A binder for this site on a bacteriocin immunity protein from a Bacillota bacterium had to suit a mixed helical surface, where greasy leucine and methionine side chains lay beside polar groups and positively charged lysines and arginines.

Target sequence: MKAALENLRNQVLSIAGKYSASKKRAELEQAFELLAAELYRPHVQSQRVMQLLRGILKAQPGSAKEINKFLTNSKVARAMSAGSNFHLNE

Starting antibody Fv: VH: EVQLVESGGGVVQPGGSLRLSCVASGFPISNSIMNWVRQAPGKGLEWVAFVFESGSVQYYAESVRGRFTISRDDSKNTVFLQMDSLRPEDTAIYYCAKIESHDDDDDPRLAFDHWGQGTLVTVSS VL: QSALTQPASVSGSPGQSITISCTGTSSDVDYGKSVSWYRQHPGEAPKAIIFDDSKRPSGISNRFSGSKFGNTASLTISGLQAEDEADYYCAAKLVFGGTLFGGGTKVTVL

Backbone model:
């Protein structure tokens, strides 16, 4: 989990870092702090994880591949499977 | 060695229901994102639905949302597609397909690496 | 979001190279950046031949190559052979959606 979160964060901030305003970078860093906090909870709320990832993707569209990679990580999928059922398009 | 076998297709009237099954062998589905993809006769491929590992997150094409339900039973190594309120435009071969999950060090393929041979659903009066 | 755009058909003679284009539109949030390609012989299930834009699964001939520039992916088949006659689909996995497929390209070997 820690390695997957750090890889996603580093890749997204690397994509952002050349041309992003410092406010955008601060918003991305806060989103990653909230994402980590949710994924380390005993009962992960998949809806909150997906909302945070949607916010990251909207702020940095170039991160689409890395967010897809994160969501297909077996540790991430397992953590989200311990929560309640969630329909992604509801 | 990896196999996906679909079943449960048939002929049904508009408004009817069918339940498709996809039995996997050679791998545990608990390690895969399972998908349904359909192909109308003489037409292209259309993604229908997926379910994440262990069933907690599901997603549907807009054309089937509210009518179809994807589920999995990892103890039976089986994925299901419950199809309700069927329409003539749902007529297609329905394929079961998987996207492989990865460890931290692997890059995901984000591609359907194995497909079943499909099961035919015909919706006609 | 519309499907990925492919030519309806492409033809070539044995031994030639052909290229199939696959063009997506820039979209807001859900457009994936990774493209895969599938070959489907008549009456058979599709089979993956390219993933992650340019990588080949084990057992796929190096006559198949993939590339991507901007919103256009390309599949090139070199040394065209009779068994290459099939339908070919490009696809992209969306982040918060399923998979978008192209409309398919029928390859004819003359």

The structures and binding effects described here were computed rather than measured. H: and L: mark the antibody's heavy and light chains, target residues carry no prefix, and numbering is sequential along each chain.

## Candidate 1

The starting design, the initial running best, received H:D104S, H:D106R, L:D52S and L:F96L. H:D104 had formed a salt bridge with K75 and L:D52 with K65, H:D106 had grazed K69, and L:F96 had rested against M50, L53, R54 and L57.

Predicted binding was reduced, and no reliable pose emerged. Removing acids beside lysines probably cost attraction, though the smaller leucine may also have mattered.

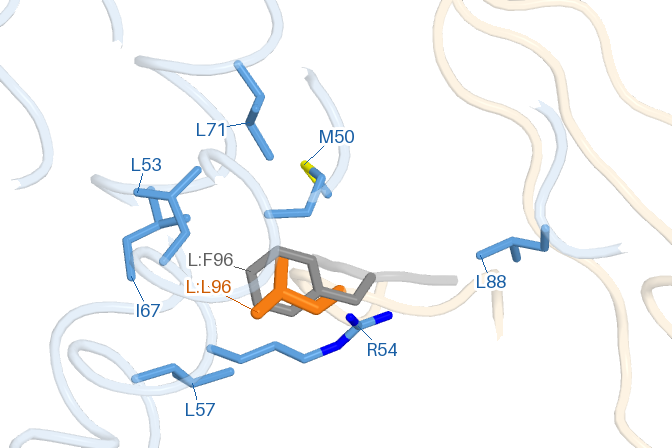
L:F96L near M50, L53, R54 and L57, with the old side chain gray, the new one orange and target residues blue. These views use one predicted model apiece and draw its polar contacts as dashes; the discussion ignores those that don't recur across predictions.

## Candidate 2

H:S56M, H:Q58M and H:Y59H altered CDR-H2, alongside H:S101K in CDR-H3. H:S56 had hydrogen-bonded to the M80 backbone and H:Q58 to H87. H:Y59 had touched L88 and N89, while H:S101 had skimmed T72 and S74.

The set was predicted to be damaging. Its placement was uncertain, but methionines would be poor substitutes for hydrogen-bonding side chains.

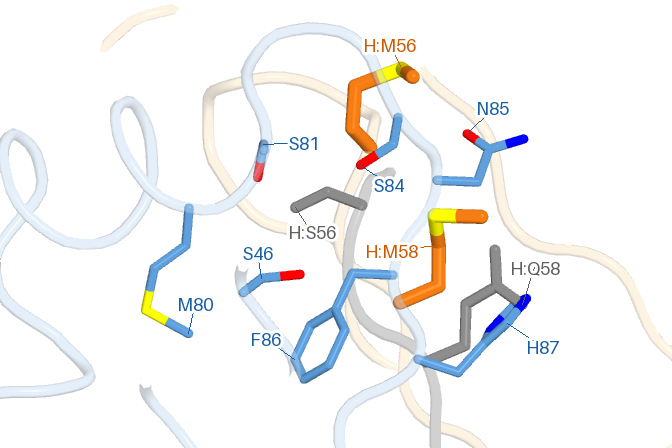
H:S56M and H:Q58M near M80, F86 and H87.

## Candidate 3

Next came H:S56R, H:V57W, H:H102N and L:F96W. Besides the H:S56 and L:F96 contacts, these involved H:V57, against M50, F86 and L88, and H:H102, hydrogen-bonded to K69, T72 and S74.

Predicted binding was reduced, without a dependable pose. The larger side chains may have crowded the interface.

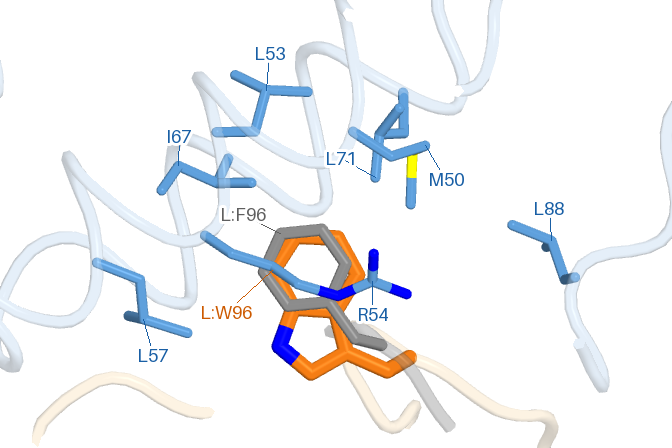
L:F96W beside M50, L53, R54 and L57.

## Candidate 4

This candidate combined H:F52S, H:G55L, H:S56D and H:P108D. H:F52 had leaned on L71 and H:P108 on K69, H:G55 had brushed N85, and H:S56 had bonded to M80 and F86.

The combination was predicted to be damaging, and the model could not place it confidently. Losing aromatic cover over L71 was one plausible cost.

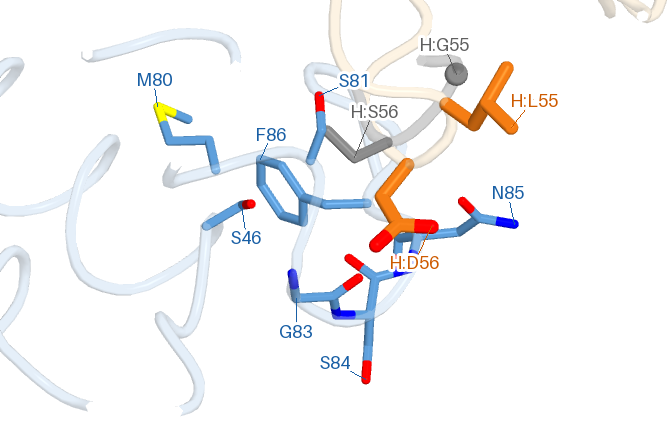
H:S56D and H:G55L near M80, N85 and F86, overlaid on the earlier design's pose.

## Candidate 5

H:S54Q and H:D103Y accompanied L:F96W. H:S54 had sat against S81, H:D103 at the edge of N73 and S74, and L:F96 on the patch around L53.

Predicted binding was reduced. Each replacement added bulk, but with no trustworthy pose, crowding remained a guess.

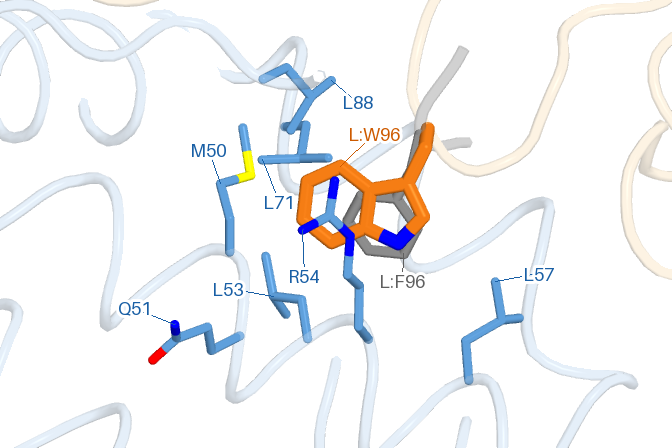
L:F96W near M50, L53 and L57, overlaid on the earlier design's pose.

## Candidate 6

The mutations were H:Q58R, H:S101L and L:G97L. H:Q58 had bonded to H87 and the L88 backbone. H:S101 had only glanced off T72 and S74, as had L:G97 off L88.

Predicted binding was greatly improved, and this became the running best. H:L101 settled against T72, S74 and A77, and L:L97 against N68 and T72. H:R58 hydrogen-bonded to N85. The backbones of L:L94, L:F96 and L:L97 now bonded to N68, replacing a bond from L:K93. The leucines probably filled underused space, although no mutation was tested alone.

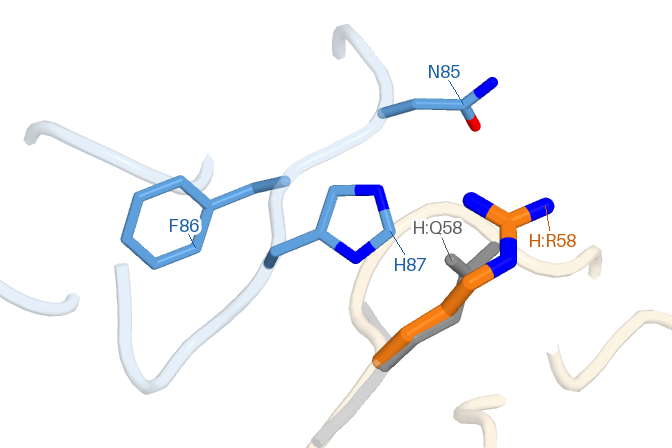
H:Q58R beside N85, F86 and H87.

## Candidate 7

H:E53N, L:D30G and L:K93L were added to candidate 6. H:E53 had lain against R78, L:K93 had scarcely reached N68, and L:D30 had lacked a steady partner.

The changes were predicted to be damaging. H:N53 touched A77 and hydrogen-bonded to S81, while L:L93 gained a backbone bond to N68 and L:L94 lost its own. Giving up an acid beside R78 may have outweighed the new contacts.

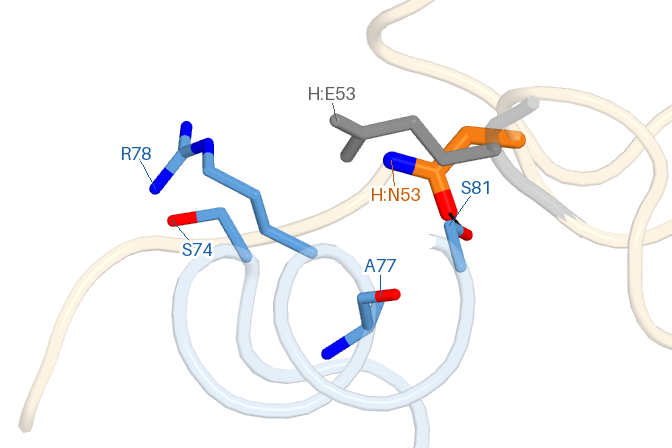
H:E53N among A77, R78 and S81.

## Candidate 8

This candidate carried H:S54T, L:D53S and L:F96L. H:S54 had hydrogen-bonded to the S81 backbone, L:D53 had grazed K65, and L:F96 had nestled among M50, L53, R54, I67 and L88.

Predicted binding was sharply reduced. H:T54 touched S81 without the bond, and L:S53 had no stable contact. L:L96 kept its backbone bond to N68 but otherwise reached only M50, suggesting that leucine was too small for this patch.

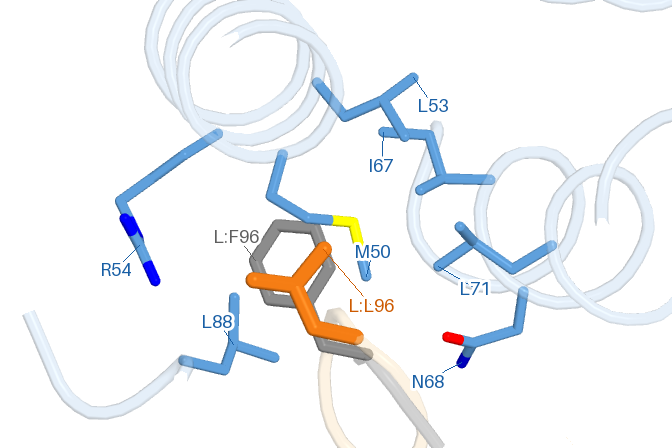
L:F96L with M50, L53, R54, I67 and L88.

## Candidate 9

H:S54G, H:G55N, H:V57I and H:E100P were introduced together. H:S54 had bonded to S81, H:G55 had brushed N85, and H:V57 had touched L88. H:E100 had made no lasting contact.

The set was predicted to be advantageous and replaced candidate 6 as the running best. H:I57 lay against M50 and M80, while H:S56 exchanged its bond to M80 for one to S46. H:G54 made only faint contact, and H:N55 and H:P100 nothing steady. Glycine may have let the loop reseat, with isoleucine covering the methionines, but their contributions could not be separated.

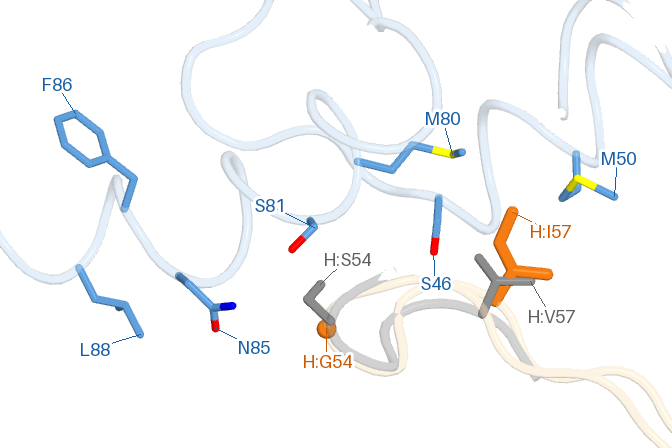
H:V57I and H:S54G near M50, M80 and S81.

## Candidate 10

Candidate 9 received H:L110F, L:L94P, L:F96Y and L:L97F. H:L110 and L:L97 had covered N68 and T72, and L:F96 the patch around L53. All three light-chain residues had backbone bonds to N68.

Predicted binding was reduced. H:F110 added contact with K69, but those N68 bonds vanished. L:Y96 shifted to M50, L71 and L88, and L:F97 merely grazed L88. Proline's missing backbone NH and the larger side chains may have unsettled CDR-L3.

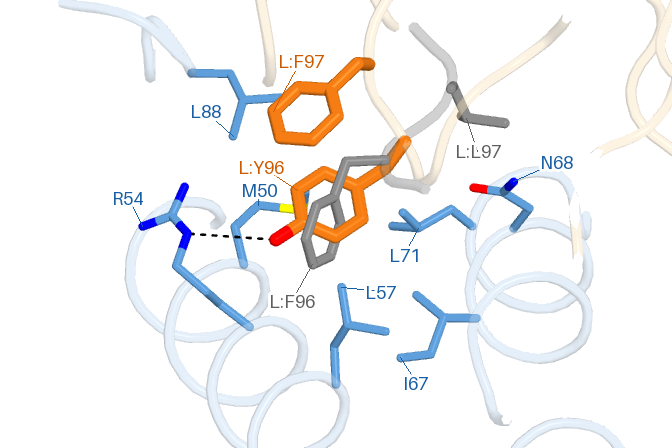
L:F96Y and L:L97F near M50, N68, L71 and L88.

## Candidate 11

Here the mutations were H:E53Q, H:G54S, L:K93L and L:L97K. In the running best, H:E53 had a salt bridge with R78 and L:L97 lay against N68, L71 and T72. H:G54 and L:K93 had only marginal contacts.

They were predicted to be strongly damaging. H:Q53 and H:S54 touched S81, but the R78 bridge was gone and L:K97 found no steady partner. New backbone bonds to N68 and a bridge from L:D53 to K65 apparently could not compensate.

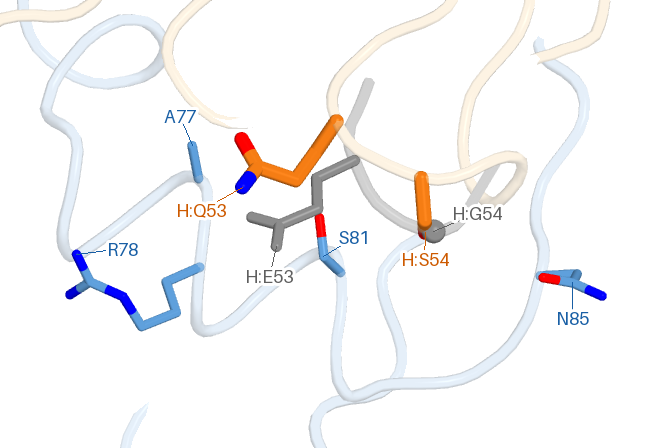
H:E53Q and H:G54S near A77, R78 and S81.

## Candidate 12

H:G54A, H:L101M, H:L110A and L:V95L came next. H:G54 had skimmed S81 and N85, both leucines had met T72, and L:V95 had fitted against L57 and A64.

Predicted binding was greatly reduced, and the pose was unresolved. All the replacements were nonpolar, so shape probably mattered, with alanine perhaps leaving a gap over T72.

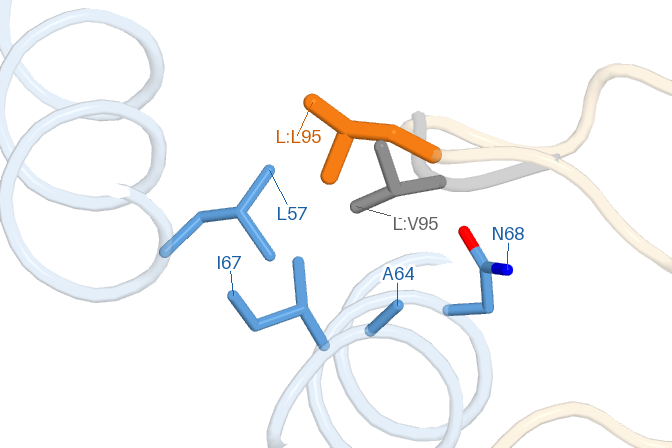
L:V95L beside L57, A64, I67 and N68.

## Candidate 13

This candidate paired H:I33N and L:K33V with H:H102D and H:P108T. H:I33 had grazed T72, and L:K33 had held no stable contact. H:H102 had hydrogen-bonded along K69, T72, N73 and S74, while H:P108 had rested on K69.

The changes were predicted to be highly damaging, leaving no credible pose. Like asparagine earlier, aspartate may have been unable to reproduce histidine's fit.

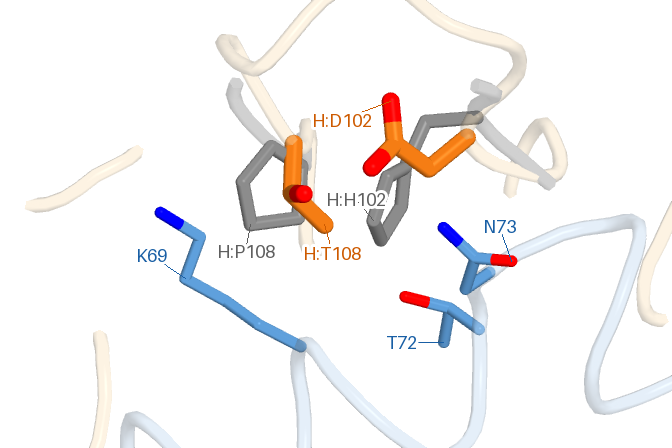
H:H102D and H:P108T near K69, T72 and N73.

## Candidate 14

H:G54I, H:L101Q, H:D104V and L:K93S were combined. H:L101 had covered T72, S74 and A77, and H:D104 had touched A3 and bonded to N73 and K75. H:G54 and L:K93 had been peripheral.

Predicted binding was steeply reduced. No pose was convincing, but valine could not keep the K75 salt bridge, and glutamine may have suited the A77 surface poorly.

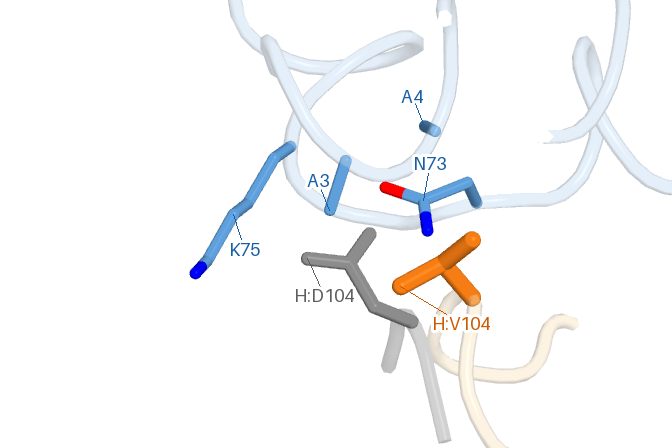
H:D104V near A3, N73 and K75.

## Candidate 15

The mutations were H:E53Q, H:N55G, L:K33N and L:L97I. H:E53 had paired with R78 and L:L97 had contacted N68, L71 and T72. Neither H:N55 nor L:K33 had a steady partner.

The set was predicted to be severely damaging. H:Q53 bonded to the R78 backbone without a salt bridge, L:I97 lost steady contact, and H:S56 let go of S46 and M80. Charge at H:53 and leucine's shape at L:97 probably both mattered.

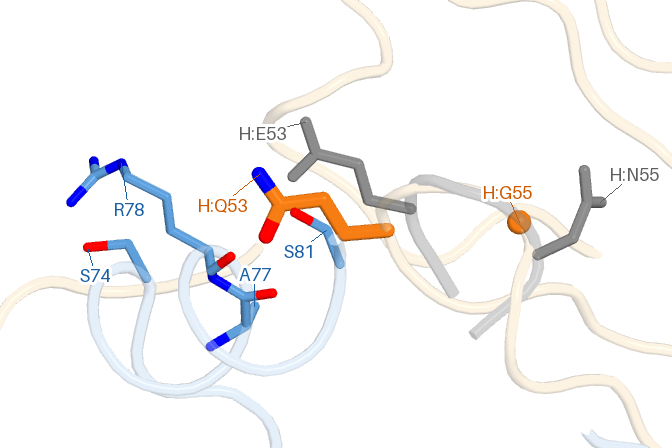
H:E53Q and H:N55G near A77, R78 and S81.

## What this target wants

Candidate 9 was the overall best, with a confidently modelled interface and predicted binding greatly improved over the start. It carried H:S54G, H:G55N, H:V57I, H:Q58R, H:E100P, H:S101L and L:G97L.

Final sequences: VH: EVQLVESGGGVVQPGGSLRLSCVASGFPISNSIMNWVRQAPGKGLEWVAFVFEGNSIRYYAESVRGRFTISRDDSKNTVFLQMDSLRPEDTAIYYCAKIPLHDDDDDPRLAFDHWGQGTLVTVSS VL: QSALTQPASVSGSPGQSITISCTGTSSDVDYGKSVSWYRQHPGEAPKAIIFDDSKRPSGISNRFSGSKFGNTASLTISGLQAEDEADYYCAAKLVFLGTLFGGGTKVTVL

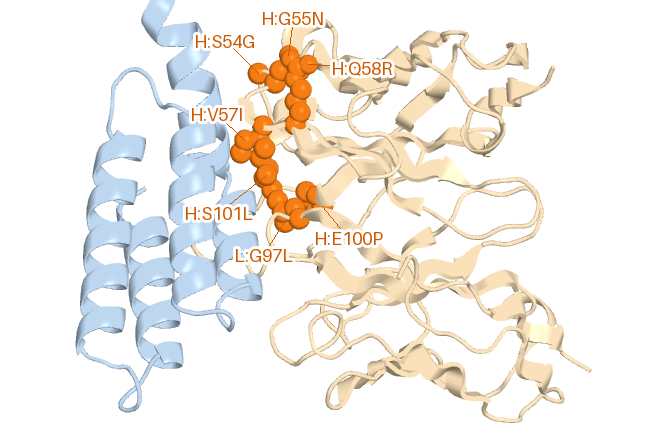
The final complex, with the target pale blue, the binder pale orange and side chains that differ from the start as orange spheres.

The predictions favored well-fitted nonpolar side chains: leucines at H:101, H:110 and L:97 around T72, H:I57 on the methionines, H:F52 on L71, and L:V95 and L:F96 around L57. Acids at H:53, H:104 and L:52 matched R78, K75 and K65. H:H102 and the CDR-L3 backbone supplied hydrogen bonds from N68 to S74, and H:54 appeared best left as glycine.

Mutations always came in groups, so these preferences were inferences. Within that limit, the predictions favored designs that avoided neutralizing those acids, replacing H:H102, resizing L:F96 or exchanging L:L97, even for its isomer isoleucine.